Changing a nanobody against a TetR family regulator domain

The target is the TetR family transcriptional regulator C-terminal domain-containing protein of Streptomyces erythrochromogenes.

Target sequence: MLDHTVELLQAGVARGELRPGTDCEAAGREILAVMDGLQIQWVLAPASVDMPARLRGFLDRLLRDLSPA

Starting nanobody, numbered sequentially along the chain: QVQLVESGGGVVQTGDSLMLSCTVSGHISSDNYMGWFRQTPRKQREFVAAISSSGDSTIYGNSVKGRFTVSRDNAKNMVYLRMNSLKPEDTAVYFCAVLKGTELLVLFPQLYDYWGQGTQVTVSS

The two are predicted to dock like this:
């Protein structure tokens, strides 16, 4: 999962969709950390968190932050 | 409502080829990916392949790269998975699914909005 996530981020940098010099390993690790954390919350209290909405919102913000200026 | 129906599964021998189809009905936005996932009884769903709405972008899981090809026919609302050089390890239930969003999101089954019922592929040694 981490390796493939980093690979897709690197492809986004290569296409100019993400800033040159983006630390794709760090971003990939952050994505998986958020996903894992949301999964734990969902398992403990399934009705307390809309995991797909939370994950998508996080990814939208992260990718916007990593977009070229 | 979007409905997905997989077909084309079956029992084949090692080395055979097989093509799965996914019929898409209902309206989906132009900003989508179609994904294929597979699952065995004791494992999480594994990403197999994805294709953009235009068909111009394809992404493959490492275990199938070079052997499987995803394609689509938008005029027929069909998505295909051509599986060559099948191995016993490819035995699974195969699902098609729809993702609204960008290419990065295709890896995460939690983000797919609609799923088919699945079709069984069994590869004998």
């Amino acid at each position: 999962m981490l390796d493939h996530t980093v690979e897709l981020l690197q492809a986004g940098v290569a296409r100019g969709e993400l800033r040159p010099g983006t630390d794709c390993e760090a971003a990939g690790r952050e994505i998986l950390a958020v996903m894992d954390g949301l999964q734990i919350q969902w398992v403990l209290a399934p009705a307390s968190v809309d995991m797909p909405a939370r994950l998508r919102g996080f990814l939208d913000r992260l990718l916007r932050d990593l977009s070229p200026a | 409502q979007v409905q997905l129906v997989e077909s084309g599964g079956g029992v084949v021998q090692t080395g055979d080829s097989l093509m799965l189809s996914c019929t898409v009905s209902g309206h989906i936005s132009s900003d989508n990916y179609m994904g294929w996932f597979r699952q065995t009884p004791r494992k999480q769903r594994e990403f197999v392949a994805a294709i953009s709405s235009s068909g111009d972008s394809t992404i493959y899981g490492n275990s199938v790269k070079g052997r499987f090809t995803v394609s689509r026919d938008n005029a027929k609302n069909m998505v295909y998975l051509r599986m060559n050089s099948l191995k016993p390890e490819d035995t699974a239930v195969y699902f098609c699914a729809v993702l609204k969003g960008t290419e990065l999101l295709v890896l995460f089954p939690q983000l797919y909005d609609y799923w088919g019922q699945g079709t069984q592929v069994t590869v004998s040694s």

All structures and binding outcomes here are computed predictions, and none has been measured.

1. Binder S57 in CDR2 has no stable contact, while L104 in CDR3 rests on target L9 and L63. What impact does S57R+L104V have on binding strength? Predicted strength increases greatly, and this candidate becomes the current lead. V104 adds target L8, R57 lies against target R15 despite their like charges, and binder L107 and F108 reach target M1 and L32, respectively. The smaller valine may let CDR3 settle better, though neither change is tested alone.

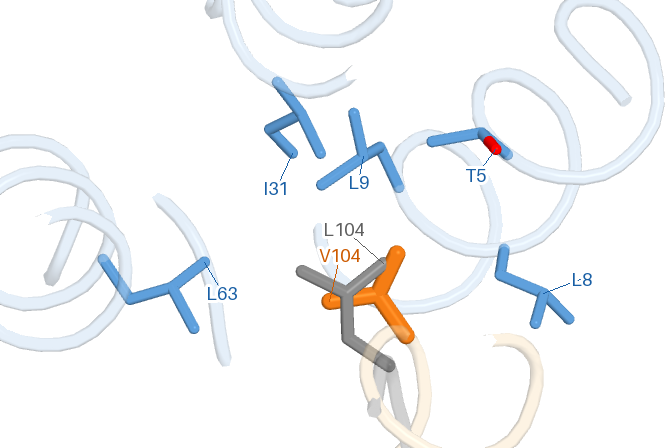
L104V is shown near target L8, L9 and L63, with the old side chain gray, the new one orange and target residues blue. Each close-up shows one of several predicted models, with close polar atoms joined by dashes; a bond that most other predictions lack is treated as absent in the text.

2. Binder I59 in CDR2 touches target L8, and F108 in CDR3 lies against target I31, L32 and M35. Does I59R+F108G favour or disfavour binding? It strongly disfavours predicted binding, and the candidate cannot be placed reliably on the target. Putting a charge beside a leucine and removing a ring from a hydrophobic patch could both contribute.

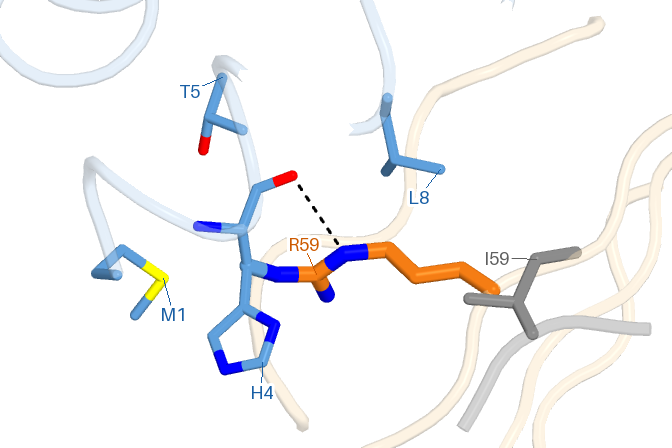
I59R is shown with target H4, T5 and L8.

3. Binder T102 in CDR3 grazes target L63, and F108 covers target I31, L32 and M35. Is T102R+F108V worth making? Not for binding, which is expected to stay about the same, so the current lead stands. R102 leans on target L63 and hydrogen-bonds to target S67, while V108 keeps only M35. Either the ring is dispensable or the arginine makes up for its loss.

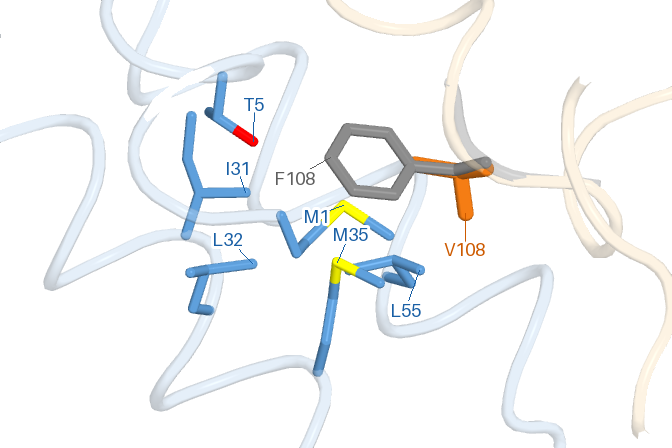
F108V is shown with target I31, L32 and M35.

4. Binder R57 sits against target R15, and L107 in CDR3 contacts target M1, H4, T5 and L8. Is binding lost with R57S+L107H? Yes, predicted binding declines sharply, and no dependable pose emerges. The starting design docks with S57, so suspicion falls more on the polar histidine replacing a well-surrounded leucine.

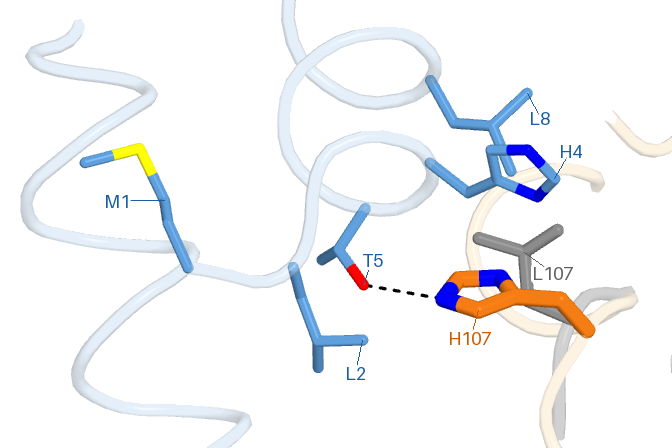
L107H is shown with target M1, H4, T5 and L8.

5. In CDR3, binder L99 brushes target R56, and L105 rests on target L59 and L63. How would a version differing only by L99V+L105Y compare in affinity? Its predicted affinity is higher, and it becomes the current lead. Y105 keeps both leucines, adds target R56, and hydrogen-bonds to the side chain and backbone of target D60. Binder V104 loses target L63, and L107 loses target M1. With V99 still marginal, the likelier source of the gain is tyrosine, whose ring and hydroxyl suit a hydrophobic helix face with a polar edge.

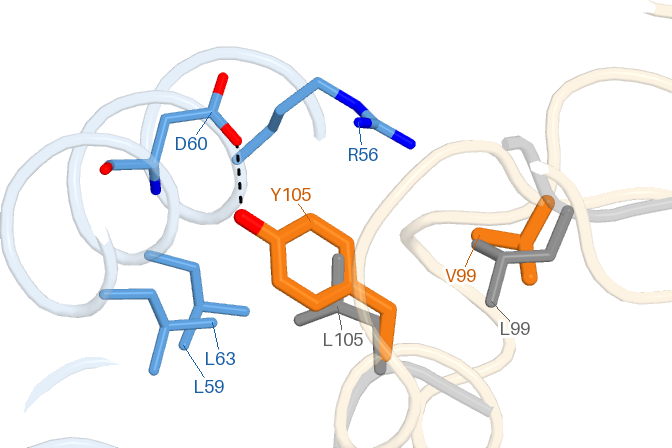
L99V+L105Y is shown with target R56, L59, D60 and L63.

6. Binder Y105 lies along target R56, L59 and L63 and bonds to D60, while L107 touches target H4, T5 and L8. Is Y105P+L107T deleterious to binding? Yes, severely so in the prediction, which finds no convincing arrangement. Proline cannot supply tyrosine's hydrogen bonds and constrains the loop, while threonine offers less hydrophobic surface than leucine.

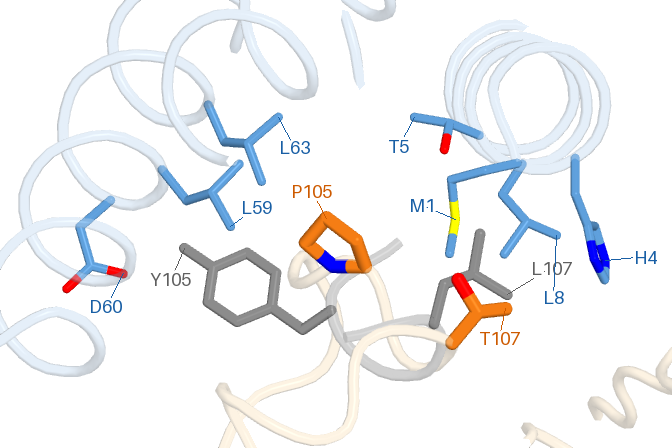
Y105P+L107T, overlaid on the earlier design's pose, is shown with target H4, T5, L8, L59, D60 and L63.

7. Binder I59 touches target L8, while L111 in CDR3 contacts target L55 and R56, with a backbone hydrogen bond to R56. What does I59V+L111H do to binding strength? Computed strength decreases greatly. Yet V59 keeps its contact, and H111 keeps leucine's and adds target L59. The contacts do not explain the drop, although burying a polar ring among leucines may be costly.

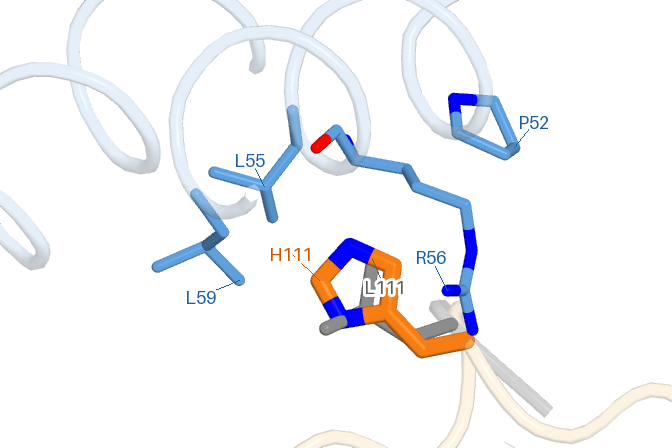
L111H is shown with target L55, R56 and L59.

8. Binder V104 meets target T5, L8 and L9, and L107 meets target H4, T5 and L8. Does V104W+L107G help or hinder binding? It is predicted to hinder it badly. W104 spreads to target G12, L18 and L63, but G107 holds nothing steadily. Binder Y105 loses target L63 and its bond to the D60 backbone, and binder E103 ends up near like-charged target E17. The loop seems to shift, at a cost that a new salt bridge from binder K65 to target E7 does not repay.

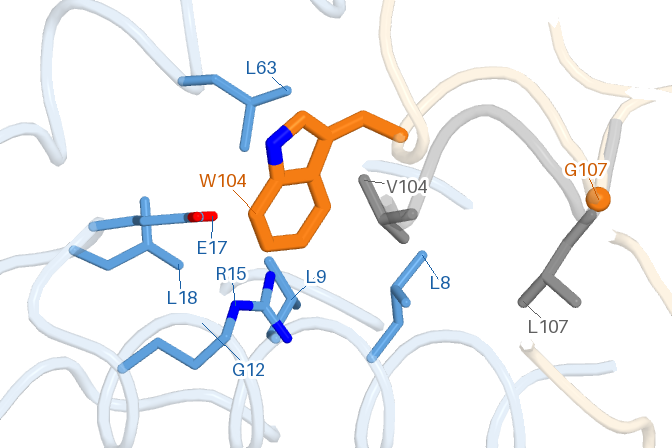
V104W+L107G is shown with target L8, L9, G12, L18 and L63.

9. Binder L107 rests on target H4, T5 and L8, and L111 on target L55 and R56. Is L107H+L111W worth trying? Probably not, since predicted binding falls steeply and the docking becomes uncertain. H107 also appears in candidate 4, which suggests that it fits poorly, and tryptophan may crowd position 111.

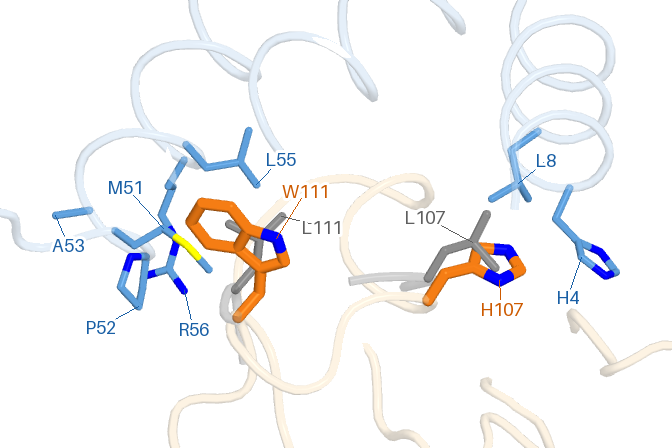
L107H+L111W is shown with target H4, L8, L55 and R56.

10. Binder V104 touches target T5, L8 and L9, while Y105 spans target R56, L59, D60 and L63. Does V104I+Y105I cost any binding? Yes, a great deal in the model. I104 keeps valine's contacts and adds target L63, but I105 only skims target R56 and L59 and loses the bonds to D60. That points to position 105 as the likelier cause.

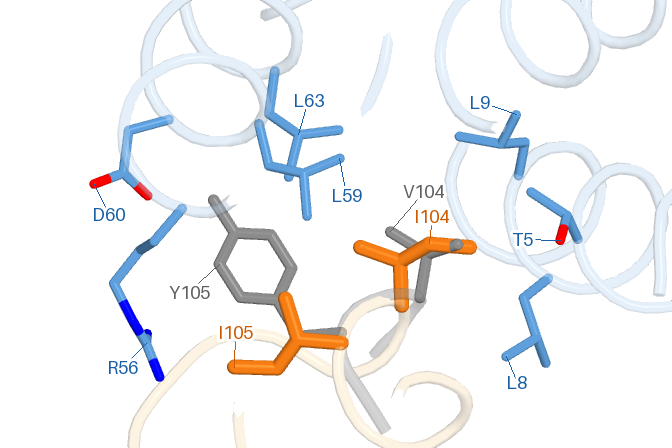
V104I+Y105I is shown with target T5, L8, L9, R56, L59, D60 and L63.

11. Binder Y105 hydrogen-bonds to target D60 beside L59 and L63, and L107 sits on target H4, T5 and L8. How would affinity compare after Y105D+L107W? It is predicted to be far lower than the current lead's, with no trustworthy pose. Aspartate would bring a negative charge toward target D60, and tryptophan may be too large for leucine's place.

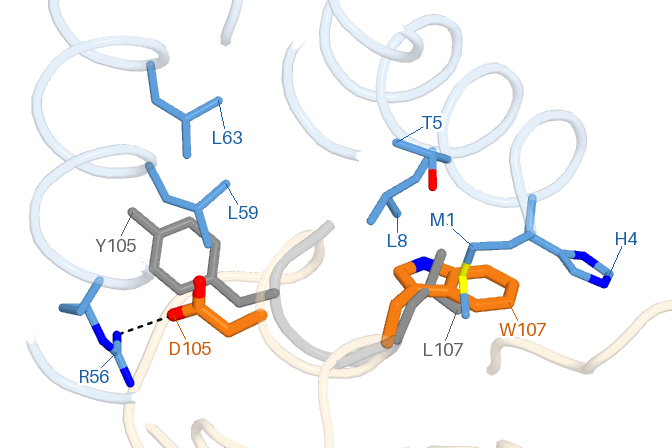
Y105D+L107W is shown with target H4, T5, L8, R56, L59 and L63.

12. Binder R57 lies against target R15, and Y105 combines contacts to target R56, L59 and L63 with bonds to D60. Is R57K+Y105F harmful to binding? Yes, predicted binding weakens, though less drastically than in candidate 11. K57 stays by target R15 and gains a salt bridge to E17. F105 keeps the ring contacts without the hydrogen bonds, and binder V104 loses target L8 and L9. The missing hydroxyl plausibly matters, but the lysine may share responsibility.

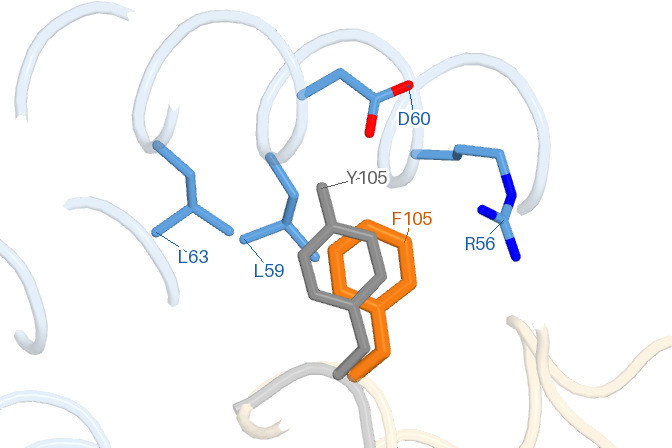
Y105F is shown with target R56, L59, D60 and L63.

13. Binder Y105 engages target R56, L59, D60 and L63, and L107 engages target H4, T5 and L8. What is the impact of Y105K+L107V? Modelled binding strength drops sharply. K105 only grazes target D60, V107 loses target T5, and binder K100 loses its backbone hydrogen bond to target R56. An opposite charge near D60 appears to be no substitute for a well-seated ring, though the shorter valine may also contribute.

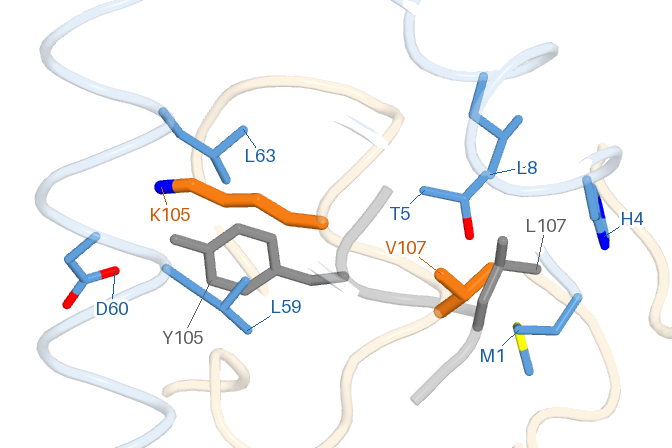
Y105K+L107V is shown with target H4, T5, L8, L59, D60 and L63.

14. Binder I59 contacts target L8, while L111 contacts target L55 and R56 and bonds to R56 through the backbone. Does I59V+L111I favour or disfavour binding? It favours predicted binding, and the candidate becomes the current lead. V59 keeps target L8, I111 keeps both neighbours without the hydrogen bond, and binder Q110 gains target L55. Candidate 7 differs only in having histidine at 111, so isoleucine is much preferred there, perhaps because it is nonpolar. Which change improves on the previous lead remains unresolved.

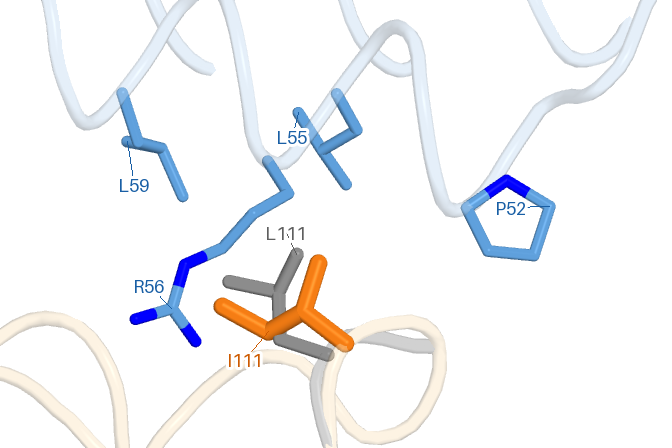
L111I is shown with target L55, R56 and L59.

15. Binder G101 in CDR3 lightly touches target R56, and Y105 reaches target R56, L59, D60 and L63. Is G101P+Y105M worthwhile? Probably not, as a large fall in binding is predicted. P101 has no lasting contact, M105 keeps only target L59, and binder K100 loses its bond to target R56, although binder T102 gains target L63. Proline may distort the loop, while methionine lacks both ring and hydroxyl.

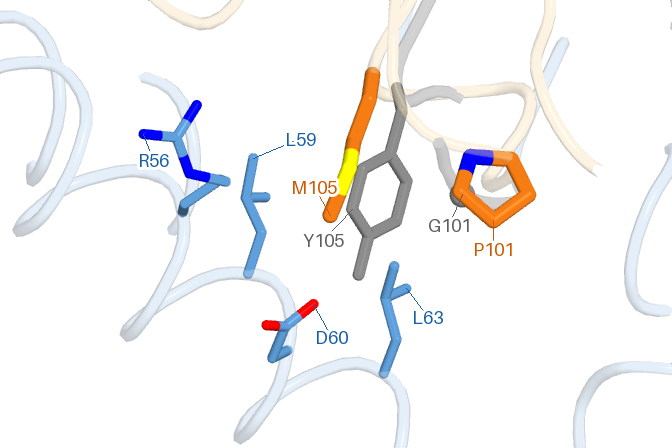
G101P+Y105M is shown with target R56, L59, D60 and L63.

16. Binder G101 skims target R56, and F108 rests on target I31 and M35. Is binding lost with G101F+F108L? Yes, predicted binding declines steeply, leaving the placement uncertain. Since candidate 3 tolerates a smaller hydrophobic residue at 108, replacing the flexible glycine with a bulky ring is the likelier problem.

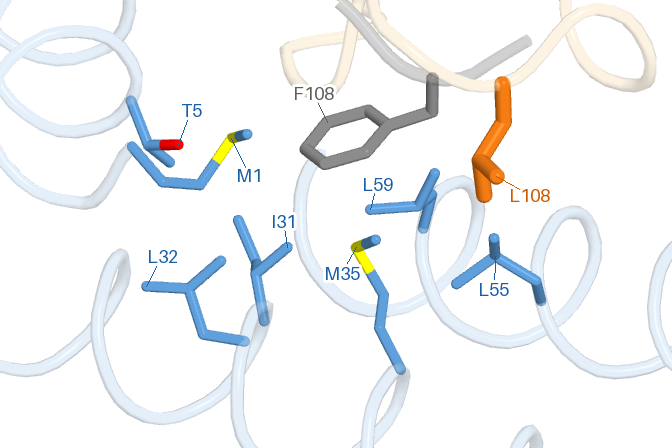
F108L is shown with target I31, L32 and M35.

17. Binder E103 in CDR3 touches target L8 and forms a salt bridge with R15, while L107 contacts target H4, T5 and L8. How would a version with E103L+L107V compare? Its expected affinity is much lower. L103 touches target L18 instead, and V107 has only a faint hold on target H4 and L8. New links, including binder R57 to target E17 and binder Y60 to target H4, apparently cannot offset the lost charge pair and looser fit.

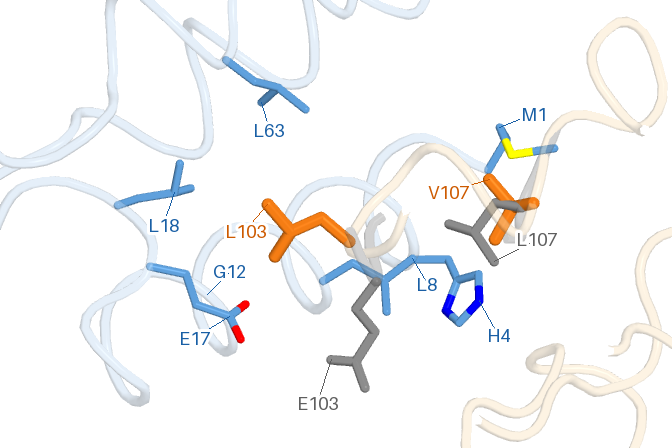
E103L+L107V is shown with target H4, L8, E17 and L18.

18. Binder R57 rests against target R15, and Y105 lies on target R56, L59 and L63 while bonding to D60. Is R57W+Y105W deleterious? Yes, strongly so in the prediction. W57 hardly reaches target R15, and W105 keeps only target L59 and L63. Binder V59 and E103 lose target L8 and binder Q110 loses target L55, although binder D113 gains a salt bridge to target R56. The larger rings may unseat the surrounding interface.

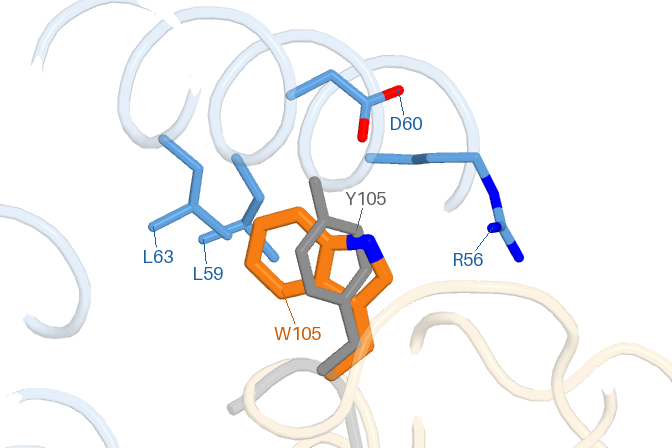
Y105W is shown with target R56, L59, D60 and L63.

The best design overall is candidate 14, which carries S57R+I59V+L99V+L104V+L105Y+L111I. It has a confidently modelled interface and is predicted to bind far better than the starting nanobody.

Final sequence: QVQLVESGGGVVQTGDSLMLSCTVSGHISSDNYMGWFRQTPRKQREFVAAISSSGDRTVYGNSVKGRFTVSRDNAKNMVYLRMNSLKPEDTAVYFCAVVKGTEVYVLFPQIYDYWGQGTQVTVSS

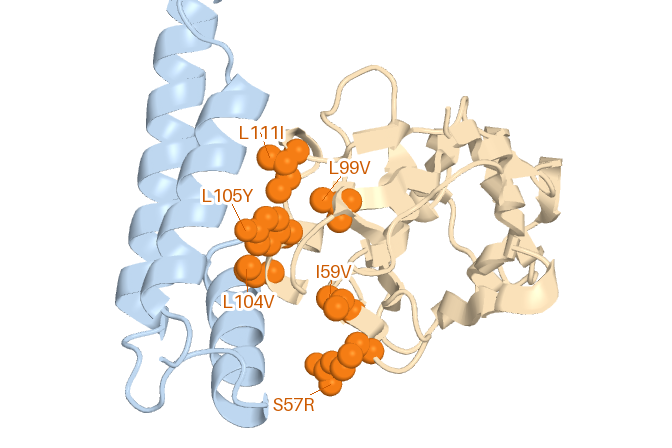
The whole final complex is shown with the target pale blue, the binder pale orange and the side chains that differ from the start as orange spheres.

The predictions favour a binder whose CDR3 lays well-fitted hydrophobic side chains across the target's helices. Tyrosine at binder position 105 covers target R56, L59 and L63 while hydrogen-bonding to D60, and leucine at 107 fits against target H4, T5 and L8. Every candidate that replaces either one fares worse, though always with a second change present.

Around these, the predictions favour compact nonpolar residues: valine at binder 104 on target L8 and L9, valine at 59 on target L8, and isoleucine at 111 on target L55 and R56. Binder 108 suits a hydrophobic side chain facing target M35, with phenylalanine retained. At the polar edge, the favoured design keeps binder E103 paired with target R15, binder R57 nearby, and the backbone bond from binder K100 to target R56.

The changes to avoid, judging from paired results, are histidine at binder 107 or 111, loss of the ring or hydroxyl at 105, replacement of glycine 101, and tryptophan at the interface positions tried. An extra contact or salt bridge elsewhere does not by itself bring stronger predicted binding.